Side-chain swaps in a minibinder against an Abiotrophia nuclease-domain protein

The target is the Phage-Barnase-EndoU-ColicinE5/D-RelE like nuclease 3 domain-containing protein from Abiotrophia.

Target sequence: MDYQLKIPDSILAMAQLEPSPKTLTVSEKALRKHMHKHHHANCLDYVSRIPEMIAHPDFVGRNRRVDRPSFECIKCYRDNILLAVKLAKKEGHYYVASLYEVTDDKLESMQRSGRIRRLDIPSSRVVK

Starting binder sequence: MFTEEEIYELFIKVFKKLDELPNEEIREKYRREIFRLFKNFMNGKLKRSDIRRLQKILKELEKQ

The complexes described here are computer models, and every binding outcome is predicted from them rather than measured.

Round 1 makes the swap Glu6Thr in the binder's first helix, where the glutamate has no lasting contact with the target. Predicted affinity is essentially unchanged, so the starting sequence remains the working design. Threonine also makes no steady contact, which probably explains why the lost charge matters so little.

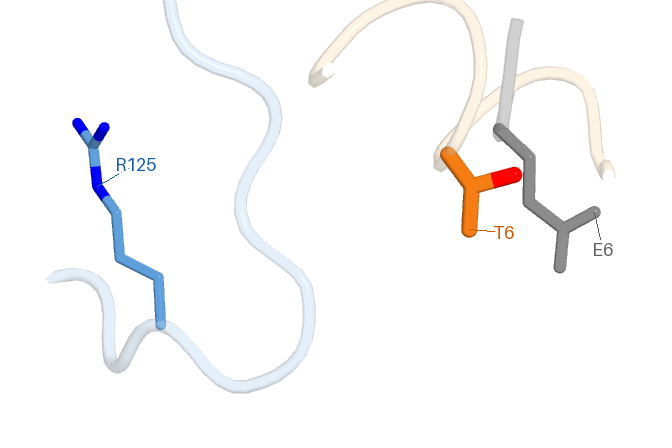
Glu6Thr is shown with target Arg125, with the old side chain in gray, the new one in orange and the target residue in blue. These views use one predicted model apiece and draw its polar contacts as dashes; the discussion ignores those that don't recur across predictions.

Round 2 tries Phe15Arg + Phe41Trp. Binder Phe15, in the first helix, rests against target Asp9, Ser10 and Ala13, while Phe41, in the second, only grazes target Arg117. The pair brings a large predicted loss and is dropped. The variant cannot be placed on the target with confidence. A charged arginine may be costly to bury against alanine, but neither swap is tested alone.

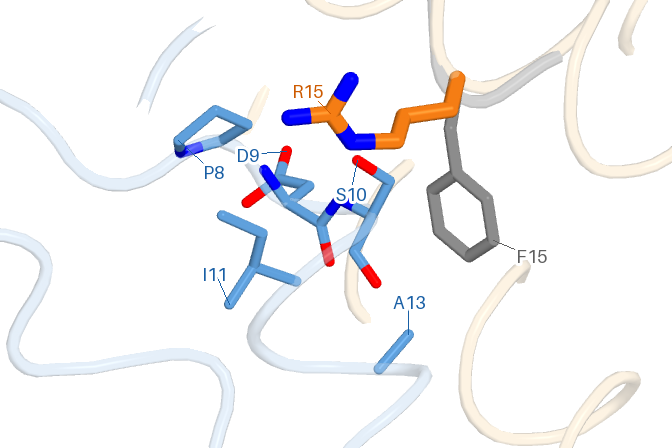
Phe15Arg is laid onto the earlier design's pose, beside target Pro8, Asp9, Ser10, Ile11 and Ala13.

Round 3 combines Glu9Lys + Phe38Leu. Binder Glu9 touches target Ile121 and forms a salt bridge with target Arg125, and binder Phe38 covers target Ala13 and Met14 from the second helix. Together the swaps are expected to reduce affinity, and neither is kept. No reliable pose emerges. Either the reversed charge or the smaller hydrophobic side chain could be responsible.

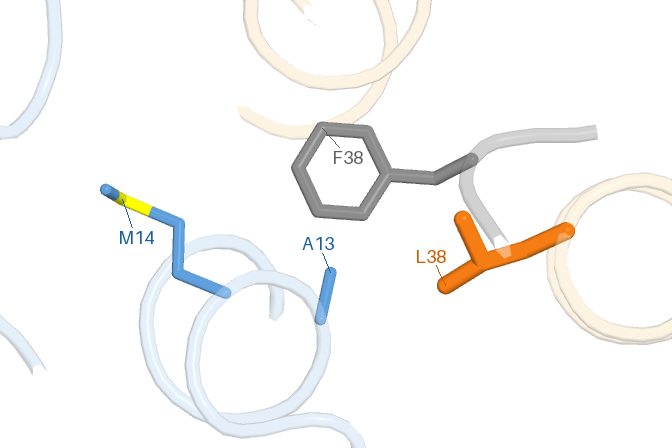
Phe38Leu is shown with target Ala13 and Met14.

Round 4 introduces Leu18Tyr + Phe41Asp. Leu18, in the binder's first helix, leans on target Asp9, and binder Phe41 just reaches target Arg117. A large predicted loss rules the pair out. With the binding pose uncertain, a bulkier ring at position 18 and a charge replacing a hydrophobic group at position 41 are both plausible causes.

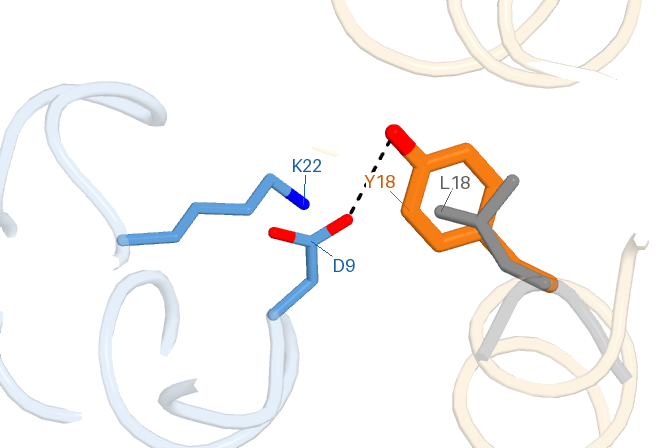
Leu18Tyr is shown with target Asp9 and Lys22.

Round 5 makes Arg31Lys in the second helix. The arginine lies against target Asp9, Pro19 and the like-charged Lys22, forming a salt bridge to the aspartate and a hydrogen bond to the proline backbone. Expected affinity holds level, and the working design keeps arginine. Lysine preserves both polar bonds, which suggests that either long, positive side chain can serve here.

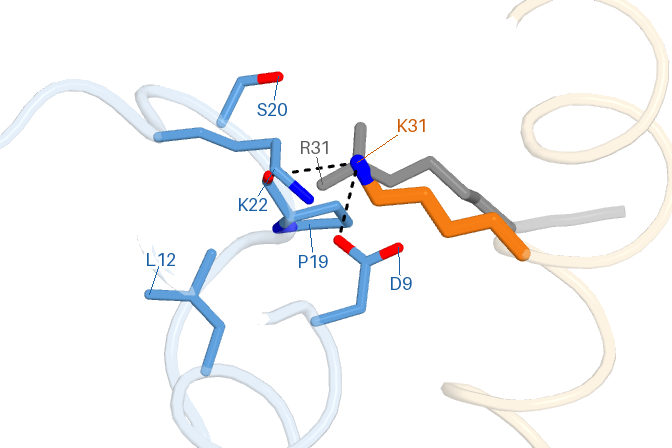
Arg31Lys is shown among target Asp9, Leu12, Pro19, Ser20 and Lys22.

Round 6 tests Phe35Met, replacing a second-helix ring that sits against target Asp9, Leu12, Ala13 and Pro19. This single swap is expected to reduce affinity sharply and is discarded. The model gives no dependable pose. Methionine is hydrophobic too, so the likely lesson concerns shape: a slender, flexible chain may not fill this patch as a broad, rigid ring does.

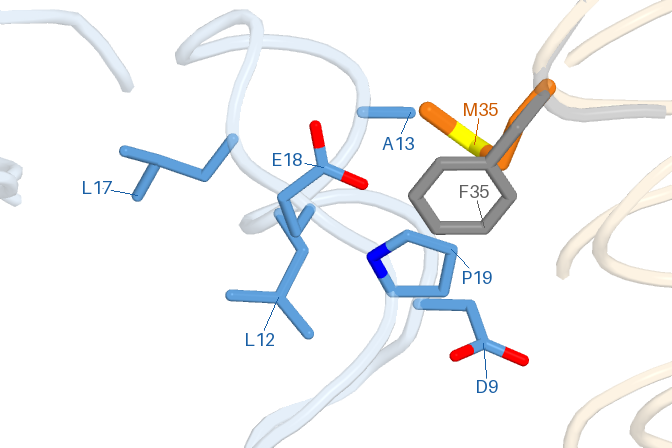
Phe35Met is laid onto the earlier design's pose, with target residues including Asp9, Leu12, Ala13 and Pro19.

Round 7 pairs Ile12Val + Asn43Lys. Binder Ile12 touches target Leu119 from the first helix, whereas binder Asn43 has no steady partner on the target. The prediction hardly moves, and the swaps are not adopted. Valine still meets target Leu119 and also reaches Ile121, while the lysine makes no lasting contact. A smaller branched hydrophobic residue appears sufficient at position 12.

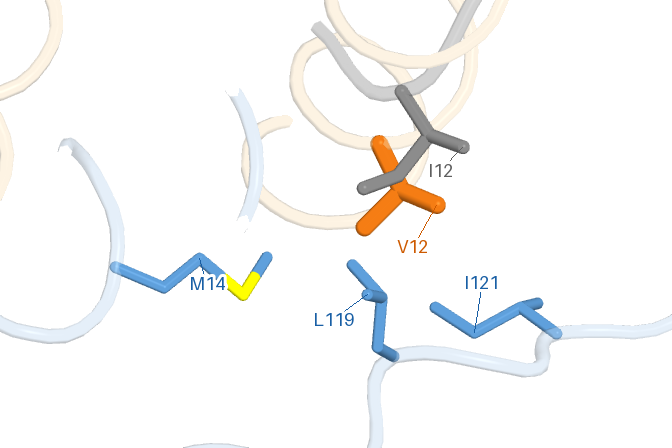
Ile12Val is shown with target Met14, Leu119 and Ile121.

Round 8 tries Ile12Lys + Arg31His, changing the binder's contact with target Leu119 and its bonds to target Asp9 and Pro19. The predicted loss is large, so the working design stands. The new contacts cannot be read reliably. Lysine may put a charge against a hydrophobic surface, and the shorter, mostly neutral histidine may forfeit the salt bridge, but their effects cannot be separated.

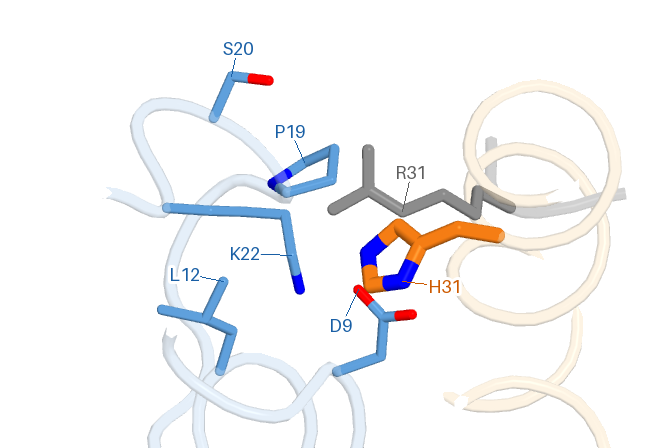
Arg31His is shown among target Asp9, Leu12, Pro19, Ser20 and Lys22.

Round 9 makes Phe15Leu + Phe35Tyr. Both original rings touch target Asp9 and Ala13, with the first also meeting target Ser10 and the second target Leu12 and Pro19. The combination is expected to enhance affinity and becomes the working design. Leucine stays on target Ser10 and Ala13, while tyrosine retains the ring's contacts and adds a hydrogen bond to target Asp9. Nearby, binder Asp19 gains hydrogen bonds to target Ser10 and binder Ile12 reaches target Met14, although binder Arg31 loses its backbone bond. The helices may be seated better, but this round cannot say which swap helps.

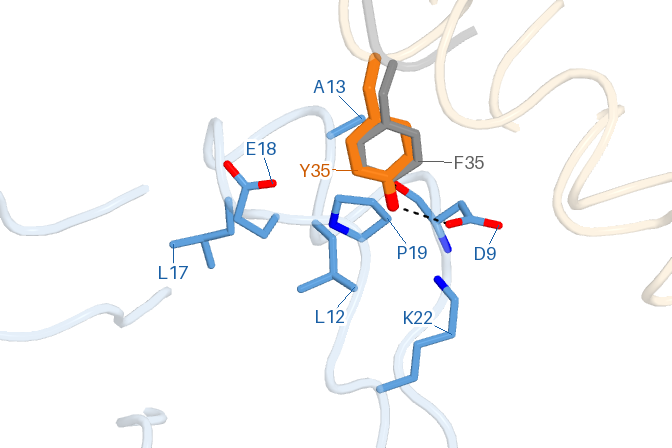
Phe35Tyr is shown with target residues including Asp9, Leu12, Ala13 and Pro19.

Round 10 applies Tyr35Phe, removing the hydroxyl that bonds to target Asp9. The result is a predicted gain, and it is carried forward. Phenylalanine keeps the contacts with target Asp9, Leu12, Ala13 and Pro19, so perhaps the hydrogen bond does not repay the cost of stripping water from the hydroxyl. The working design now differs from the start only by Phe15Leu, which isolates that swap as beneficial. Leucine may simply fit better against target Ser10 and Ala13.

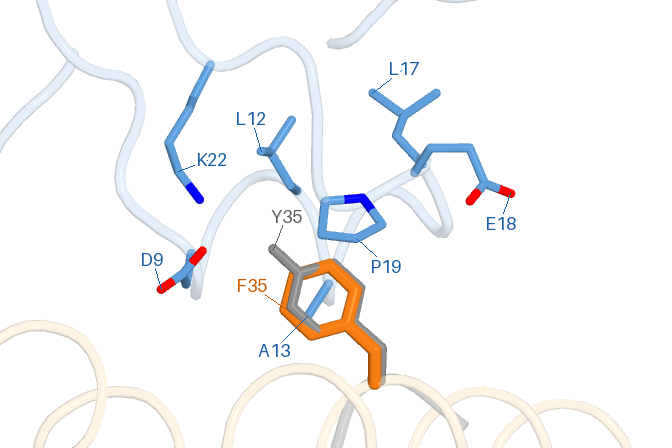
Tyr35Phe is shown with target residues including Asp9, Leu12, Ala13 and Pro19.

Round 11 tests Asp19Ser in the first helix. The binder's aspartate touches target Pro8 and Ser10, and hydrogen bonds to the Ser10 side chain and the backbone of target Asp9 and Ser10, despite the nearby negative charge. Predicted affinity falls steeply, and aspartate stays. The variant has no trustworthy pose. Serine is probably too short, and without a charge too weak a partner, to maintain these bonds, which seem to outweigh any repulsion.

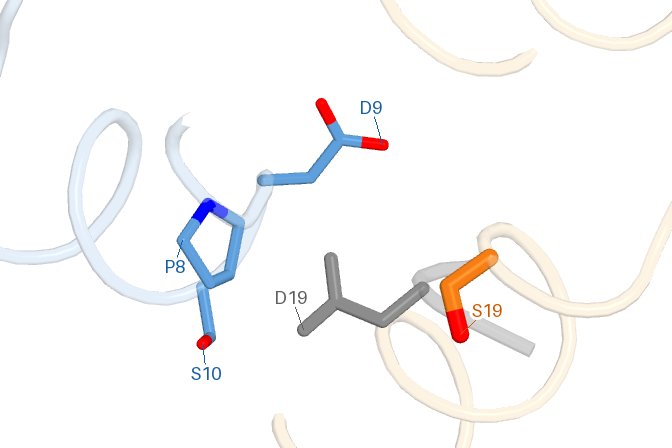
Asp19Ser is shown with target Pro8, Asp9 and Ser10.

Round 12 combines Lys16His + Met42Phe. In the binder's first helix, Lys16 brushes target Leu119, Asp120 and Ile121, and in its second, Met42 rests on target Gln16 and Arg117. The pair gives a predicted loss and is set aside. Histidine adds a hydrogen bond to the backbone of target Leu119, and phenylalanine keeps the methionine's partners, so the contacts do not explain the result.

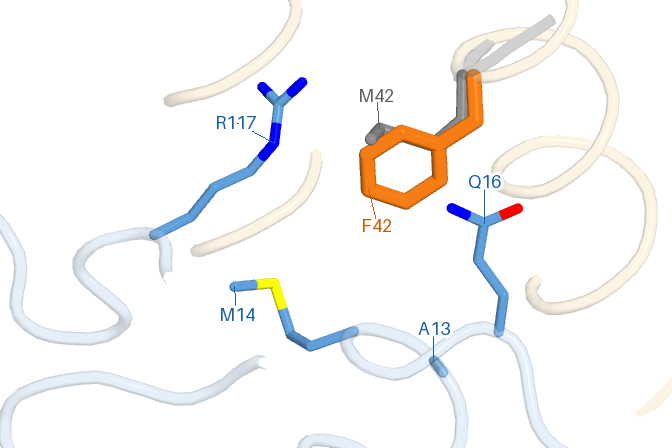
Met42Phe is shown with target Ala13, Met14, Gln16 and Arg117.

Round 13 takes Leu18Tyr alone, replacing the leucine that lies against target Asp9. It is expected to reduce affinity greatly and is rejected. Tyrosine gains a hydrogen bond to that aspartate, and binder Glu4 pairs with target Arg117. However, binder Leu15 loses target Ala13, and binder Asp19 loses target Pro8 and its bond to the target Asp9 backbone. The larger ring seems to push its neighbors out of position.

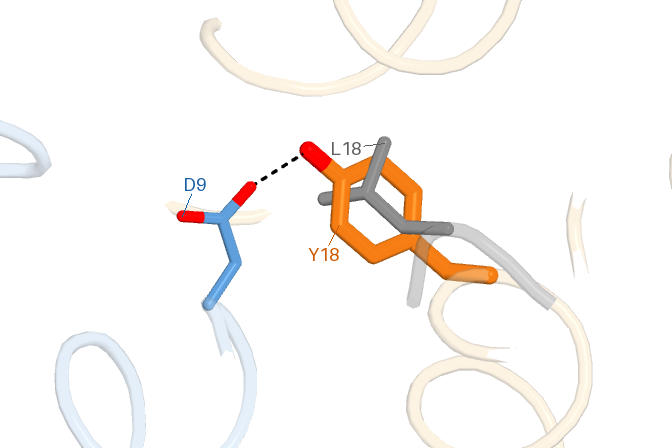
Leu18Tyr is shown with target Asp9.

Round 14 makes Glu9Arg in the first helix. Although this glutamate pairs with target Arg125 in the starting complex, it has no steady target contact in the working design. The swap is expected to enhance affinity and is kept. Arginine makes no lasting contact either, leaving the gain unexplained, though longer-range electrostatics could contribute. Tolerance of a positive charge here hints that Phe38Leu is the costly swap in round 3, without proving it.

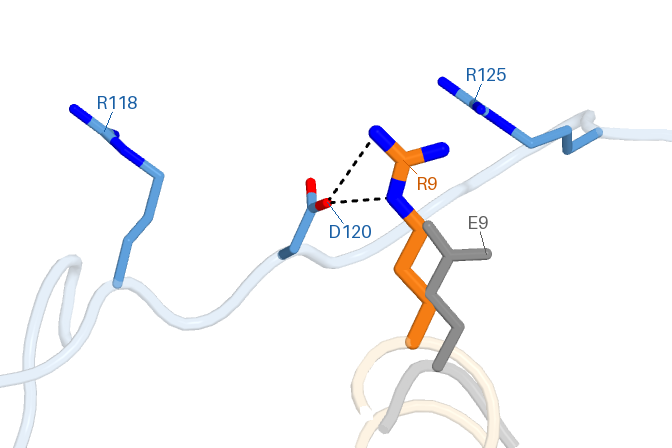
Glu9Arg is shown with target Arg118, Asp120 and Arg125.

Round 15 tests Met42Phe by itself, with the methionine now only skimming target Gln16 and Arg117. A predicted loss follows, so methionine remains. The ring settles against both residues and binder Glu24 gains a salt bridge to target Lys22, but binder Tyr8 loses target Arg117 and binder Arg31 loses target Pro21. Closer packing at this position may come at the expense of more useful contacts.

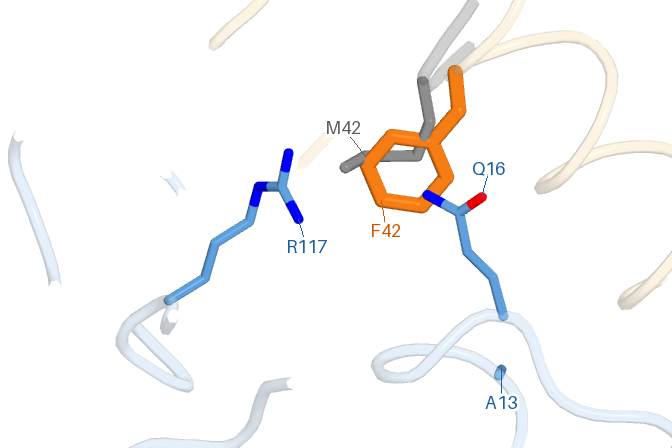
Met42Phe is shown with target Ala13, Gln16 and Arg117.

Round 16 tries Glu28Ser, at a second-helix position that only grazes target Pro21. The swap is about neutral for predicted affinity and is not taken up. Serine has no steady target contact, suggesting that the original light touch contributes little.

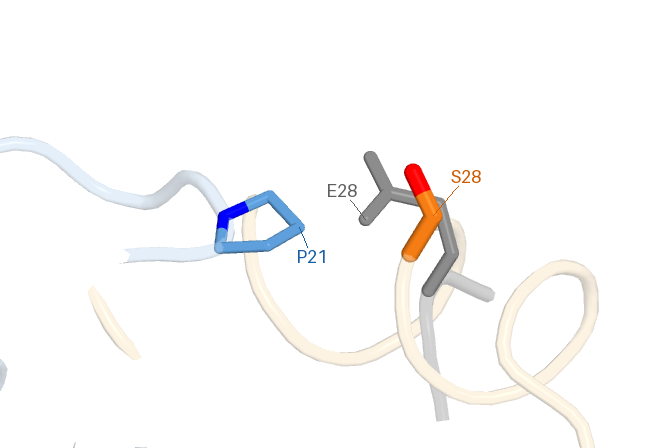
Glu28Ser is shown with target Pro21.

Round 17 makes Arg27Lys in the second helix, where the arginine forms a salt bridge with target Asp9 while lying near the positive target Lys6. The change is expected to reduce affinity, and arginine is retained. Lysine loses the salt bridge but remains close to the like charge. Arginine's longer reach probably matters more here than at binder position 31, where lysine keeps the bridge.

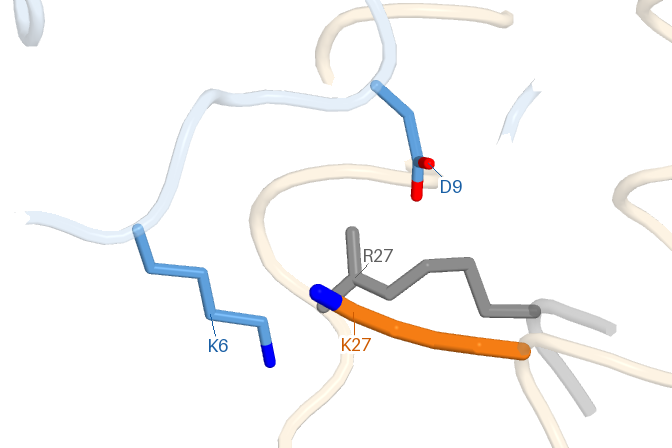
Arg27Lys is shown with target Lys6 and Asp9.

Round 18 tests Glu24Phe, replacing a second-helix glutamate that forms a salt bridge with target Lys6. The swap brings a large predicted loss and is dropped. Phenylalanine finds no steady partner, and binder Arg31 trades its contact with target Pro21 for a backbone bond to target Pro19 and proximity to the like-charged target Lys22. Giving up a charge pair for a ring with no target surface to cover is the likely cost.

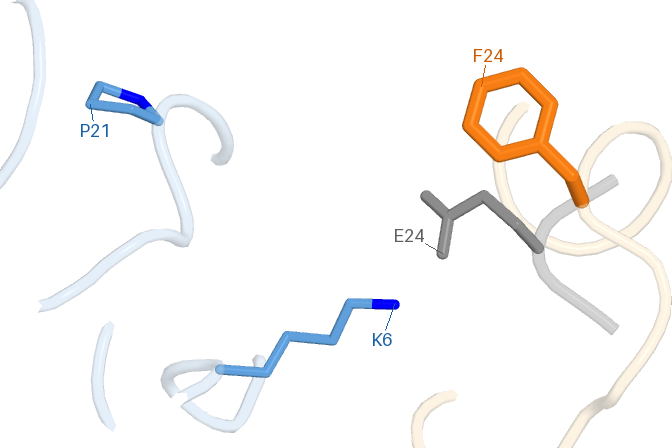
Glu24Phe is shown with target Lys6 and Pro21.

The best design overall is the one from round 14, carrying Glu9Arg + Phe15Leu. It shows a large predicted gain over the start, and its interface is modeled with confidence.

Final binder sequence: MFTEEEIYRLFIKVLKKLDELPNEEIREKYRREIFRLFKNFMNGKLKRSDIRRLQKILKELEKQ

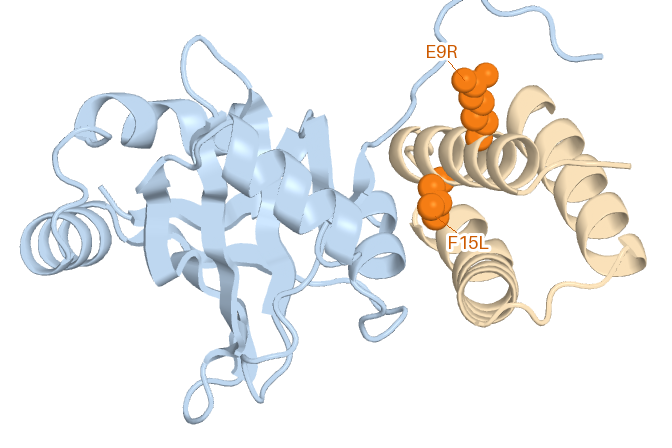
The whole final complex is shown with the target in pale blue, the binder in pale orange and the side chains that differ from the start as orange spheres.

The predictions favor a binder that covers the target's Asp9 to Met14 stretch and nearby Pro19 with well-sized hydrophobic side chains. On the binder, that means leucine at positions 15 and 18, where the rings tried do worse, and phenylalanine at 35 in preference to tyrosine or, especially, methionine. Binder Phe38 covers target Ala13 and Met14, and isoleucine or valine at binder position 12 meets target Leu119, though neither position is varied alone. Binder Tyr8 and Glu4 engage the region around target Arg117 but remain untested.

Around this patch, the predictions favor specific polar partners: binder Asp19 for the backbone of target Asp9 and Ser10, binder Glu24 for target Lys6, and binder Arg27 plus arginine or lysine at 31 for target Asp9. They also prefer arginine to glutamate at binder position 9, without a direct contact to explain it. They disfavor removing those polar partners, placing phenylalanine at binder position 42, and adding a hydrogen bond at the expense of the surrounding fit.